Side-chain preferences of a minibinder for a DUF4926 protein

The starting design was a helical minibinder of 73 residues, set against a DUF4926 domain-containing protein from the Terrabacteria group. Its first helix lay across the target's strands, while its third met a loop near the N-terminus and a segment further along the chain. Nothing was tested at the bench: all structures and changes in binding were computed.

Target: MSDPELFDVIELLTDVPEQNLRAGTQGTIVHQYSDEIFEIEFTNTEGETLALCALPFRQFIVVWQSEYQRWVPVVEQLVQIVARLPEKAGTEVLDFARFISVRTEHRHPTRVERVAA

Starting design: NLERELRRFARRIAKIFRFEEDDEKLAEKFRELKEEAEEFRKLITDPADYARLEEYMEKARRMYEEKMEEAAQ

Computed backbone of the complex, before any changes:
Amino acid sequence: MSDPELFDVIELLTDVPEQNLRAGTQGTIVHQYSDEIFEIEFTNTEGETLALCALPFRQFIVVWQSEYQRWVPVVEQLVQIVARLPEKAGTEVLDFARFISVRTEHRHPTRVERVAA
Amino acid sequence: NLERELRRFARRIAKIFRFEEDDEKLAEKFRELKEEAEEFRKLITDPADYARLEEYMEKARRMYEEKMEEAAQ
């Protein structure tokens, strides 16, 4: 996966309380100060600026890549998140994924294994 | 100041490519961006600001070309 770049859309992994921003808020990279520090503009759905802050890359993930004009696939977003988690927390993510997989099977029932008598 | 205006210009580019979904309107806005960049070039004396403007415009051009190539398919 390429590094974050100018004009990428990012999503916060952690709150930024001093800016009244919550994890999950999306913003756009508008400047890069270093290999690790990026300036992010956060906007509402109408494009009005809510906050403009410098953040280290570990506090966000890239969800849309300007270079390819494409959304980052969910699998790749999950890899980025899990790679940053302690092993115990990563296991919790895996357990939740297993739960969803089982629930999806119940919406499209699979055949029940039969015992030949 | 000029650095602040360049940063505002970058944010305008970002918003155009994020929110403009109509290819004709995007083409018009990209034309406007190029005109605005020419105005900035007349004002810039600091090589760092010039490099910043050129980075913005090279990236915008690549994003525009990618978008138009996708639309042509």

On helix 1, binder R7, R11 and K15 formed salt bridges with target E39 and E41. Binder I13 and A14, together with K59 and M63 from helix 3, surrounded target F7, while binder E55 and Y56 rested on target L6. Each candidate was built on, and compared with, the best design so far, here called the baseline.

The first candidate carried A14I/K15R. A14 had touched target F7 and T28, and K15 had paired with target E41 and hydrogen-bonded to the G47 backbone. Predicted binding was essentially unchanged. I14 touched only F7 and R15 found no lasting partner, but binder R7 switched from target E39 to E41, perhaps compensating.

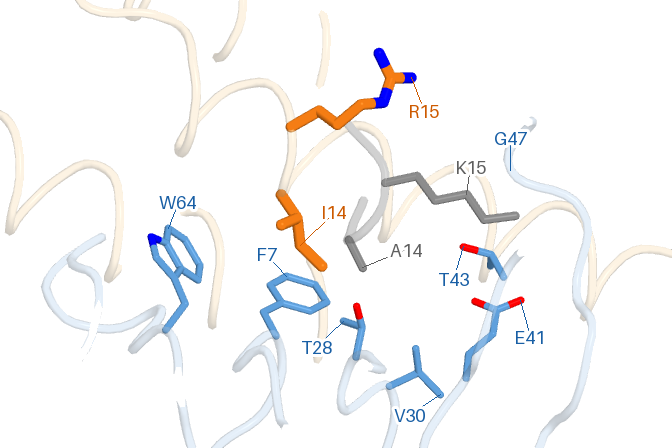
A14I/K15R near target F7, T28 and E41, with old side chains in gray, new ones in orange and target residues in blue. These views use one predicted model apiece and draw its polar contacts as dashes; the text follows the consensus of the predictions, so the two can differ.

R11Y/M63Y replaced an arginine that lay against target V30 and E41 and a methionine that touched target F7, S66 and Q69. This was a far poorer predicted binder, with no reliable placement on the target. Lost charge or crowding by either ring could have been responsible.

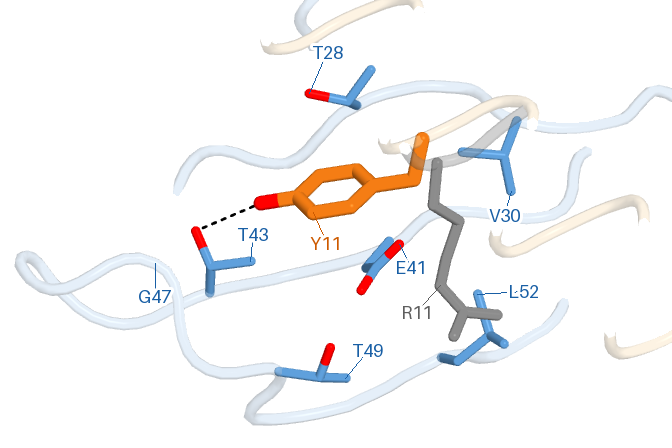
R11Y with target V30, E41 and L52.

In F19H/R52Y, the original phenylalanine had rested on target G47 and the arginine had grazed target H31. The candidate ranked level with the baseline. H19 held no consistent contact while Y52 settled against H31, so a small loss and gain may have cancelled.

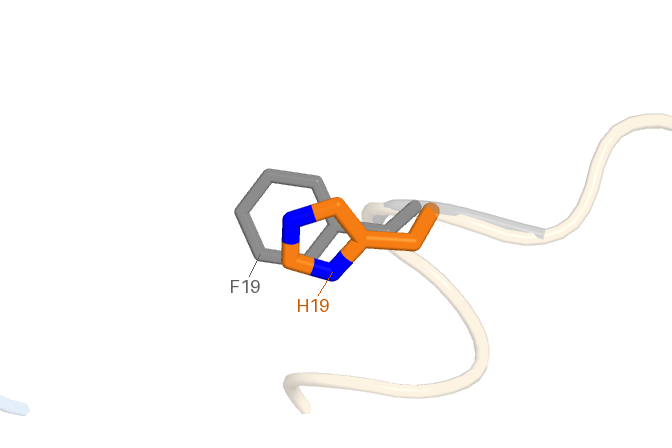
F19H, with the old binder laid onto the new pose and no target residue near enough to draw.

A10N/F17P altered two marginal contacts, those of A10 with target F7 and V30 and of F17 with target Q69. It ranked far lower and could not be docked with confidence. Proline probably disrupted helix 1, although a polar asparagine beside hydrophobic target residues could also have been costly.

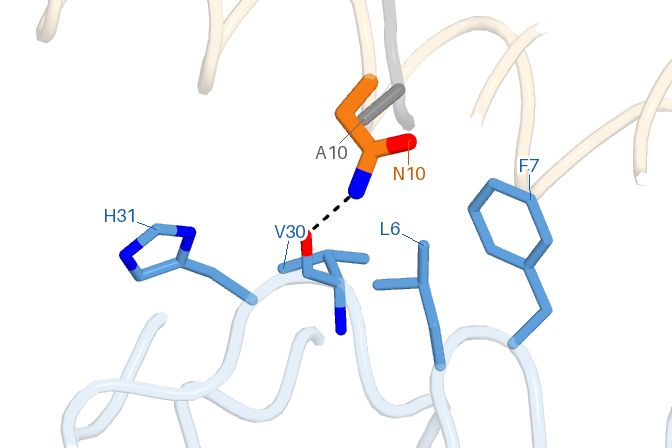
A10N with target L6, F7 and V30.

K15R/K59T changed the lysine paired with target E41 and the one that paired with target E5 and lay against F7. The combination was predicted to weaken binding greatly, leaving no dependable binding geometry. Since K15R had been tolerated alongside A14I, suspicion fell on T59, which is short and uncharged, but that mutation was never isolated.

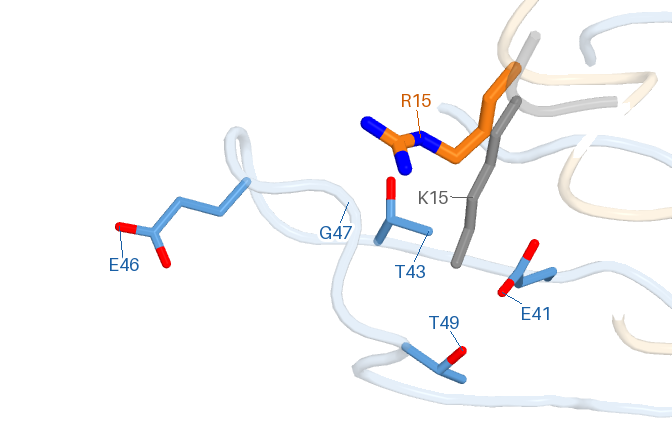
K15R with target E41, G47 and T49.

R11K kept the charge of the residue that met target V30 and E41. The ranking hardly moved. K11 touched target T43 instead, and binder R7 picked up contact with target V30, suggesting that this particular salt bridge was dispensable.

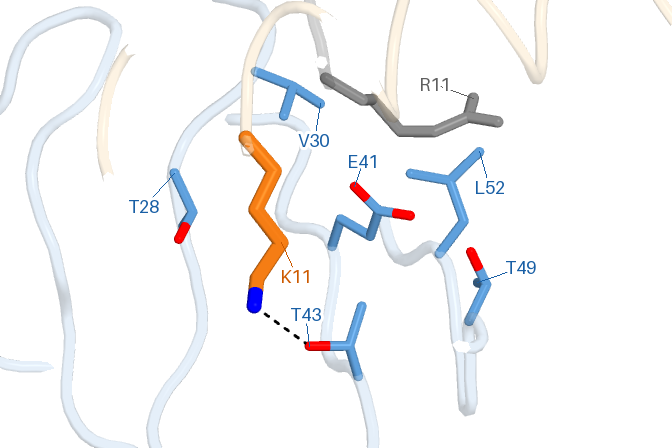
R11K with target V30, E41 and T43.

E66H replaced a helix 3 glutamate that leaned on target Q69. It was predicted to strengthen binding greatly and became the baseline. H66 lay against target Y68 and Q69 and hydrogen-bonded to the backbone of E67, whose side chain now formed a salt bridge with binder R62. Removing a negative charge near E67, while supplying a ring able to donate a hydrogen bond, probably suited this acidic loop.

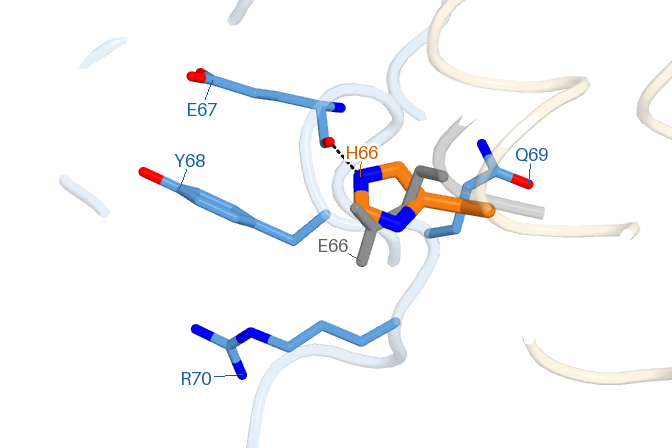
E66H with target E67, Y68 and Q69.

K15L removed the amine that, in this baseline, engaged target E41, T49 and the G47 backbone. The result was a much poorer predicted binder. L15 made no stable contact, the binder shifted, and its R7 lost target Y33. As arginine had once been tolerated here, positive charge near E41 may have mattered more than the exact contacts.

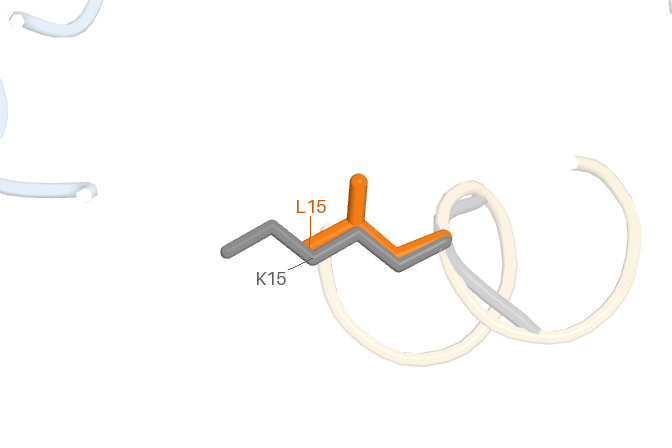
K15L, with the old binder superimposed on the new pose and no target residue within drawing range.

F19Q exchanged the ring that now covered target T43 and G47 for an amide. This candidate ranked far below the baseline. Q19 had no persistent partner, and the binder again moved, its R7 leaving target Y33. A flat ring can lie close against a glycine backbone, which may have steadied this end of the helix.

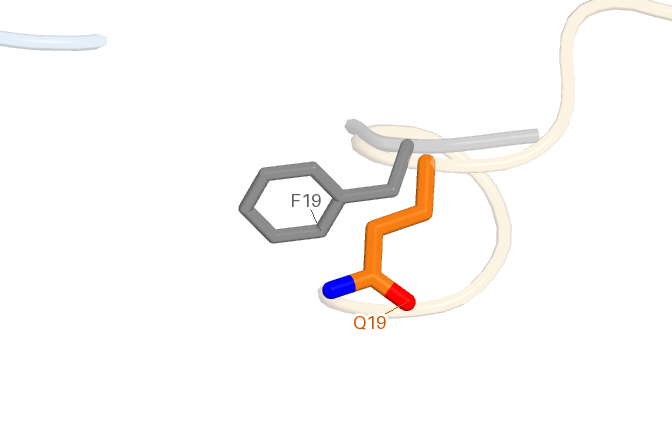
F19Q, with the old binder overlaid on the new pose and no target residue close enough to show.

R7Y replaced an arginine that touched target H31, hydrogen-bonded to Y33 and paired with E39. The mutation was predicted to weaken binding. Y7 lay against target V30 and H31 and hydrogen-bonded to E39, but lost Y33 and the salt bridge. The rigid, neutral ring apparently fitted this site less well.

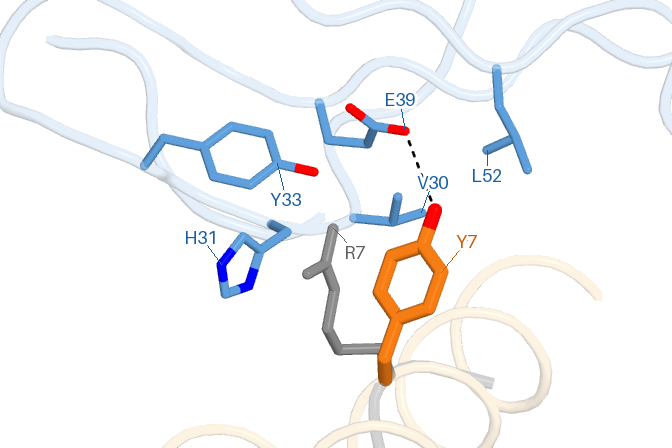
R7Y with target V30, H31, Y33 and E39.

F17M/E21R changed a helix 1 residue and a loop residue, neither in regular contact with the target. It ranked higher and was adopted as the baseline, with E66H retained. Neither new side chain engaged the target, and small shifts elsewhere, including binder A14 regaining target T28, did not explain the gain. A more positive charge facing an acidic target was one possibility, but the two mutations were never separated.

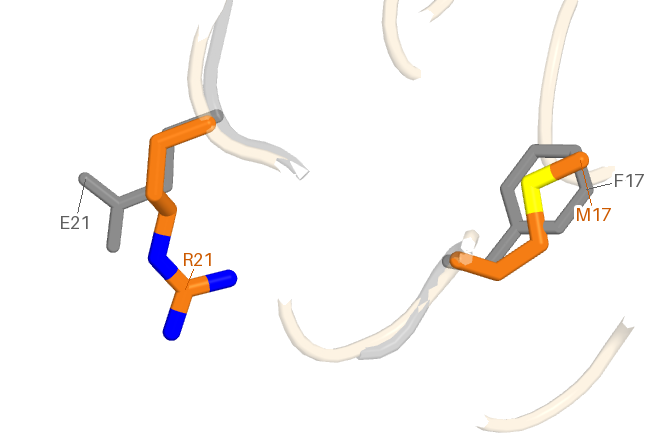
F17M/E21R, with no target residue near enough to draw.

R7L/R18Q removed two arginines: R7 had engaged target H31, Y33 and E39, and R18 had touched target V9 and hydrogen-bonded to Q26 and T28. Predicted binding stayed about the same. L7 rested on target V30 and E39, Q18 kept the bond to T28, and binder R52 gained one to target H31. These contacts may have offset the losses, so the R7 salt bridge did not appear essential.

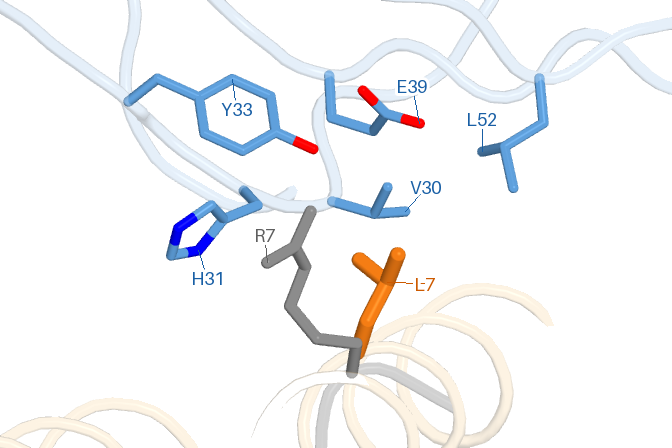
R7L with target V30, H31 and E39.

I13Q/F19L altered the residues lying on target F7 and on target T43 and G47, respectively. The pair made a poorer predicted binder. Q13 still met F7, but L19 only brushed target E46 and G47, and the binder shifted, pulling its A14 off F7 and T28. Either the added polarity or the missing ring could have contributed.

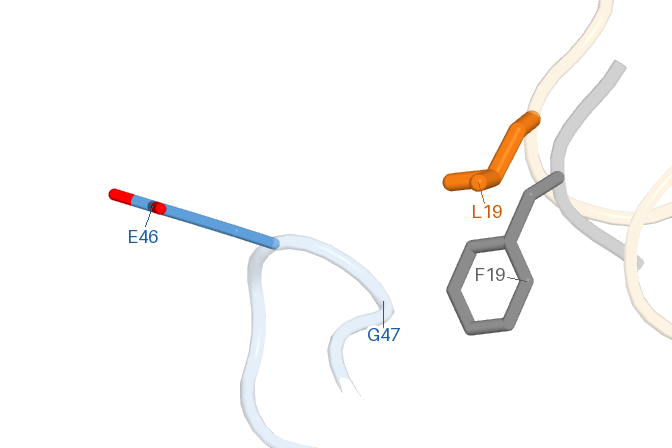
F19L with target E46 and G47, the old binder laid onto the new pose.

F19M put a flexible hydrophobic chain in place of the ring on target T43 and G47. It was predicted to weaken binding sharply. M19 merely skimmed target T45, and binder R18 lost target V9 and T28. Hydrophobicity alone therefore seemed insufficient.

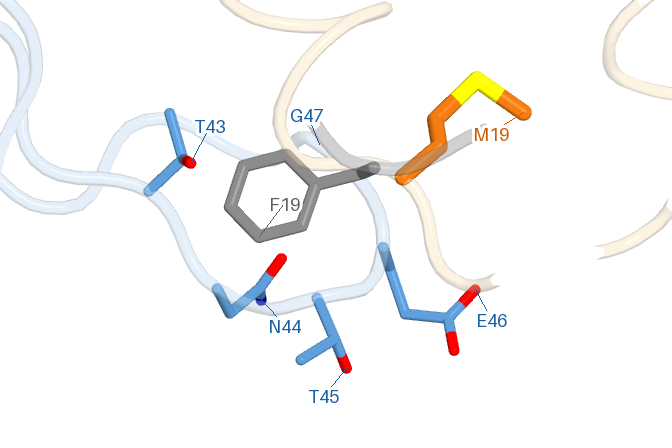
F19M with target T43, T45 and G47.

F19A/E58R cut away that same ring and reversed the charge of a helix 3 residue with no settled target contact. The candidate ranked lower. A19 had no lasting contact, while binder R58 and K59 both formed salt bridges with target E67. Those pairs may have softened the loss of the ring, though neither mutation was tried alone.

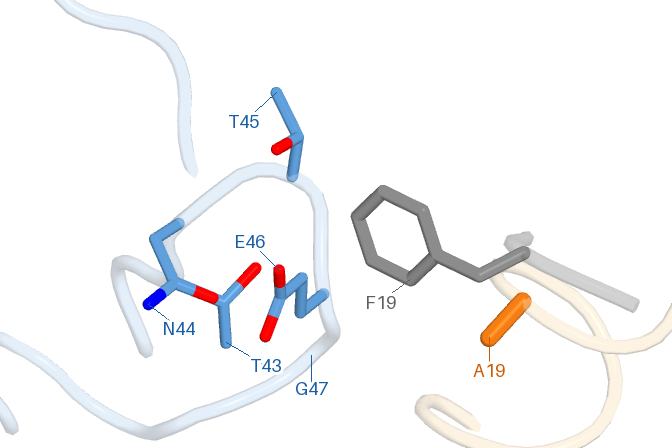
F19A with target T43 and G47.

A10I/R52D enlarged an alanine that touched target F7 and made an unengaged arginine acidic. This too was a poorer predicted binder. I10 still met F7 and D52 found no partner, while binder A14 lost target T28 and binder E55 lost target L6. Extra bulk or repulsion from the acidic target were both plausible causes.

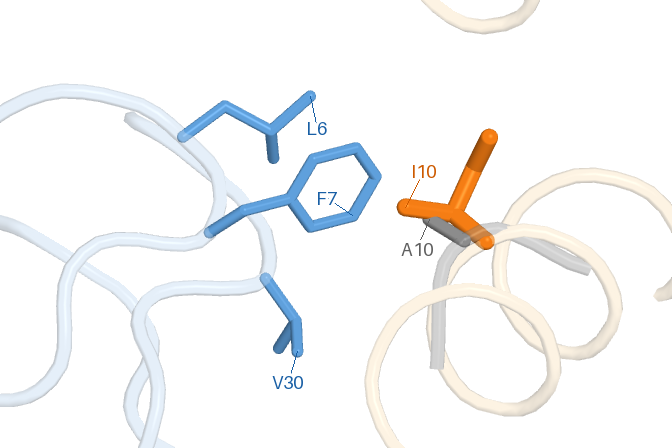
A10I with target L6, F7 and V30.

F19D substituted a carboxylate for the ring over target T43 and G47. It ranked much lower. D19 held no contact, and binder K15 lost its salt bridge to target E41. Negative charge near target E46 probably compounded the absence of the ring.

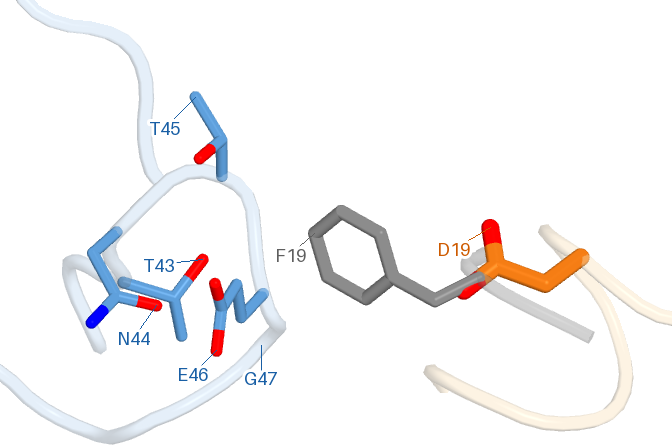
F19D with target T43, E46 and G47.

The best design overall carried F17M/E21R/E66H. It ranked far above the starting design, and its interface was modelled with confidence.

Final design: NLERELRRFARRIAKIMRFERDDEKLAEKFRELKEEAEEFRKLITDPADYARLEEYMEKARRMYEHKMEEAAQ

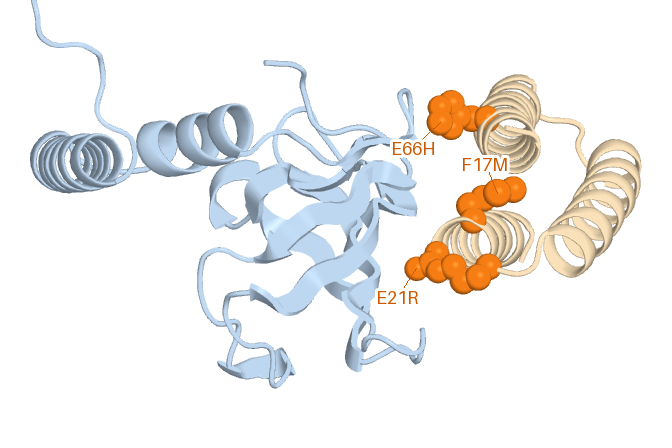
The final complex, with the target in pale blue, the binder in pale orange and the changed side chains as orange spheres.

For this target, the predictions favored a helix 1 held by positive charge and an aromatic ring. Binder position 15 preferred a basic side chain near target E41, and position 19 a phenylalanine over target T43 and G47. Only histidine, also aromatic, replaced that phenylalanine without a predicted loss, and it did so alongside R52Y on the starting design. Position 11 accepted arginine or lysine, while position 7 favored arginine over tyrosine and tolerated leucine together with R18Q.

Target L6 and F7 remained covered by binder A10, I13, A14, E55, Y56, K59 and M63, a largely nonpolar surface with K59 also reaching target E5. The clearest predicted gain came from histidine at binder position 66, beside target E67 to Q69, with binder R62 pairing with E67. The predictions argued against leucine at 15 and non-aromatic residues at 19. Less certainly, because these mutations came in pairs, they also disfavored proline within helix 1, larger residues at 10, tyrosine at 11 or 63, threonine at 59 and an acid at 52.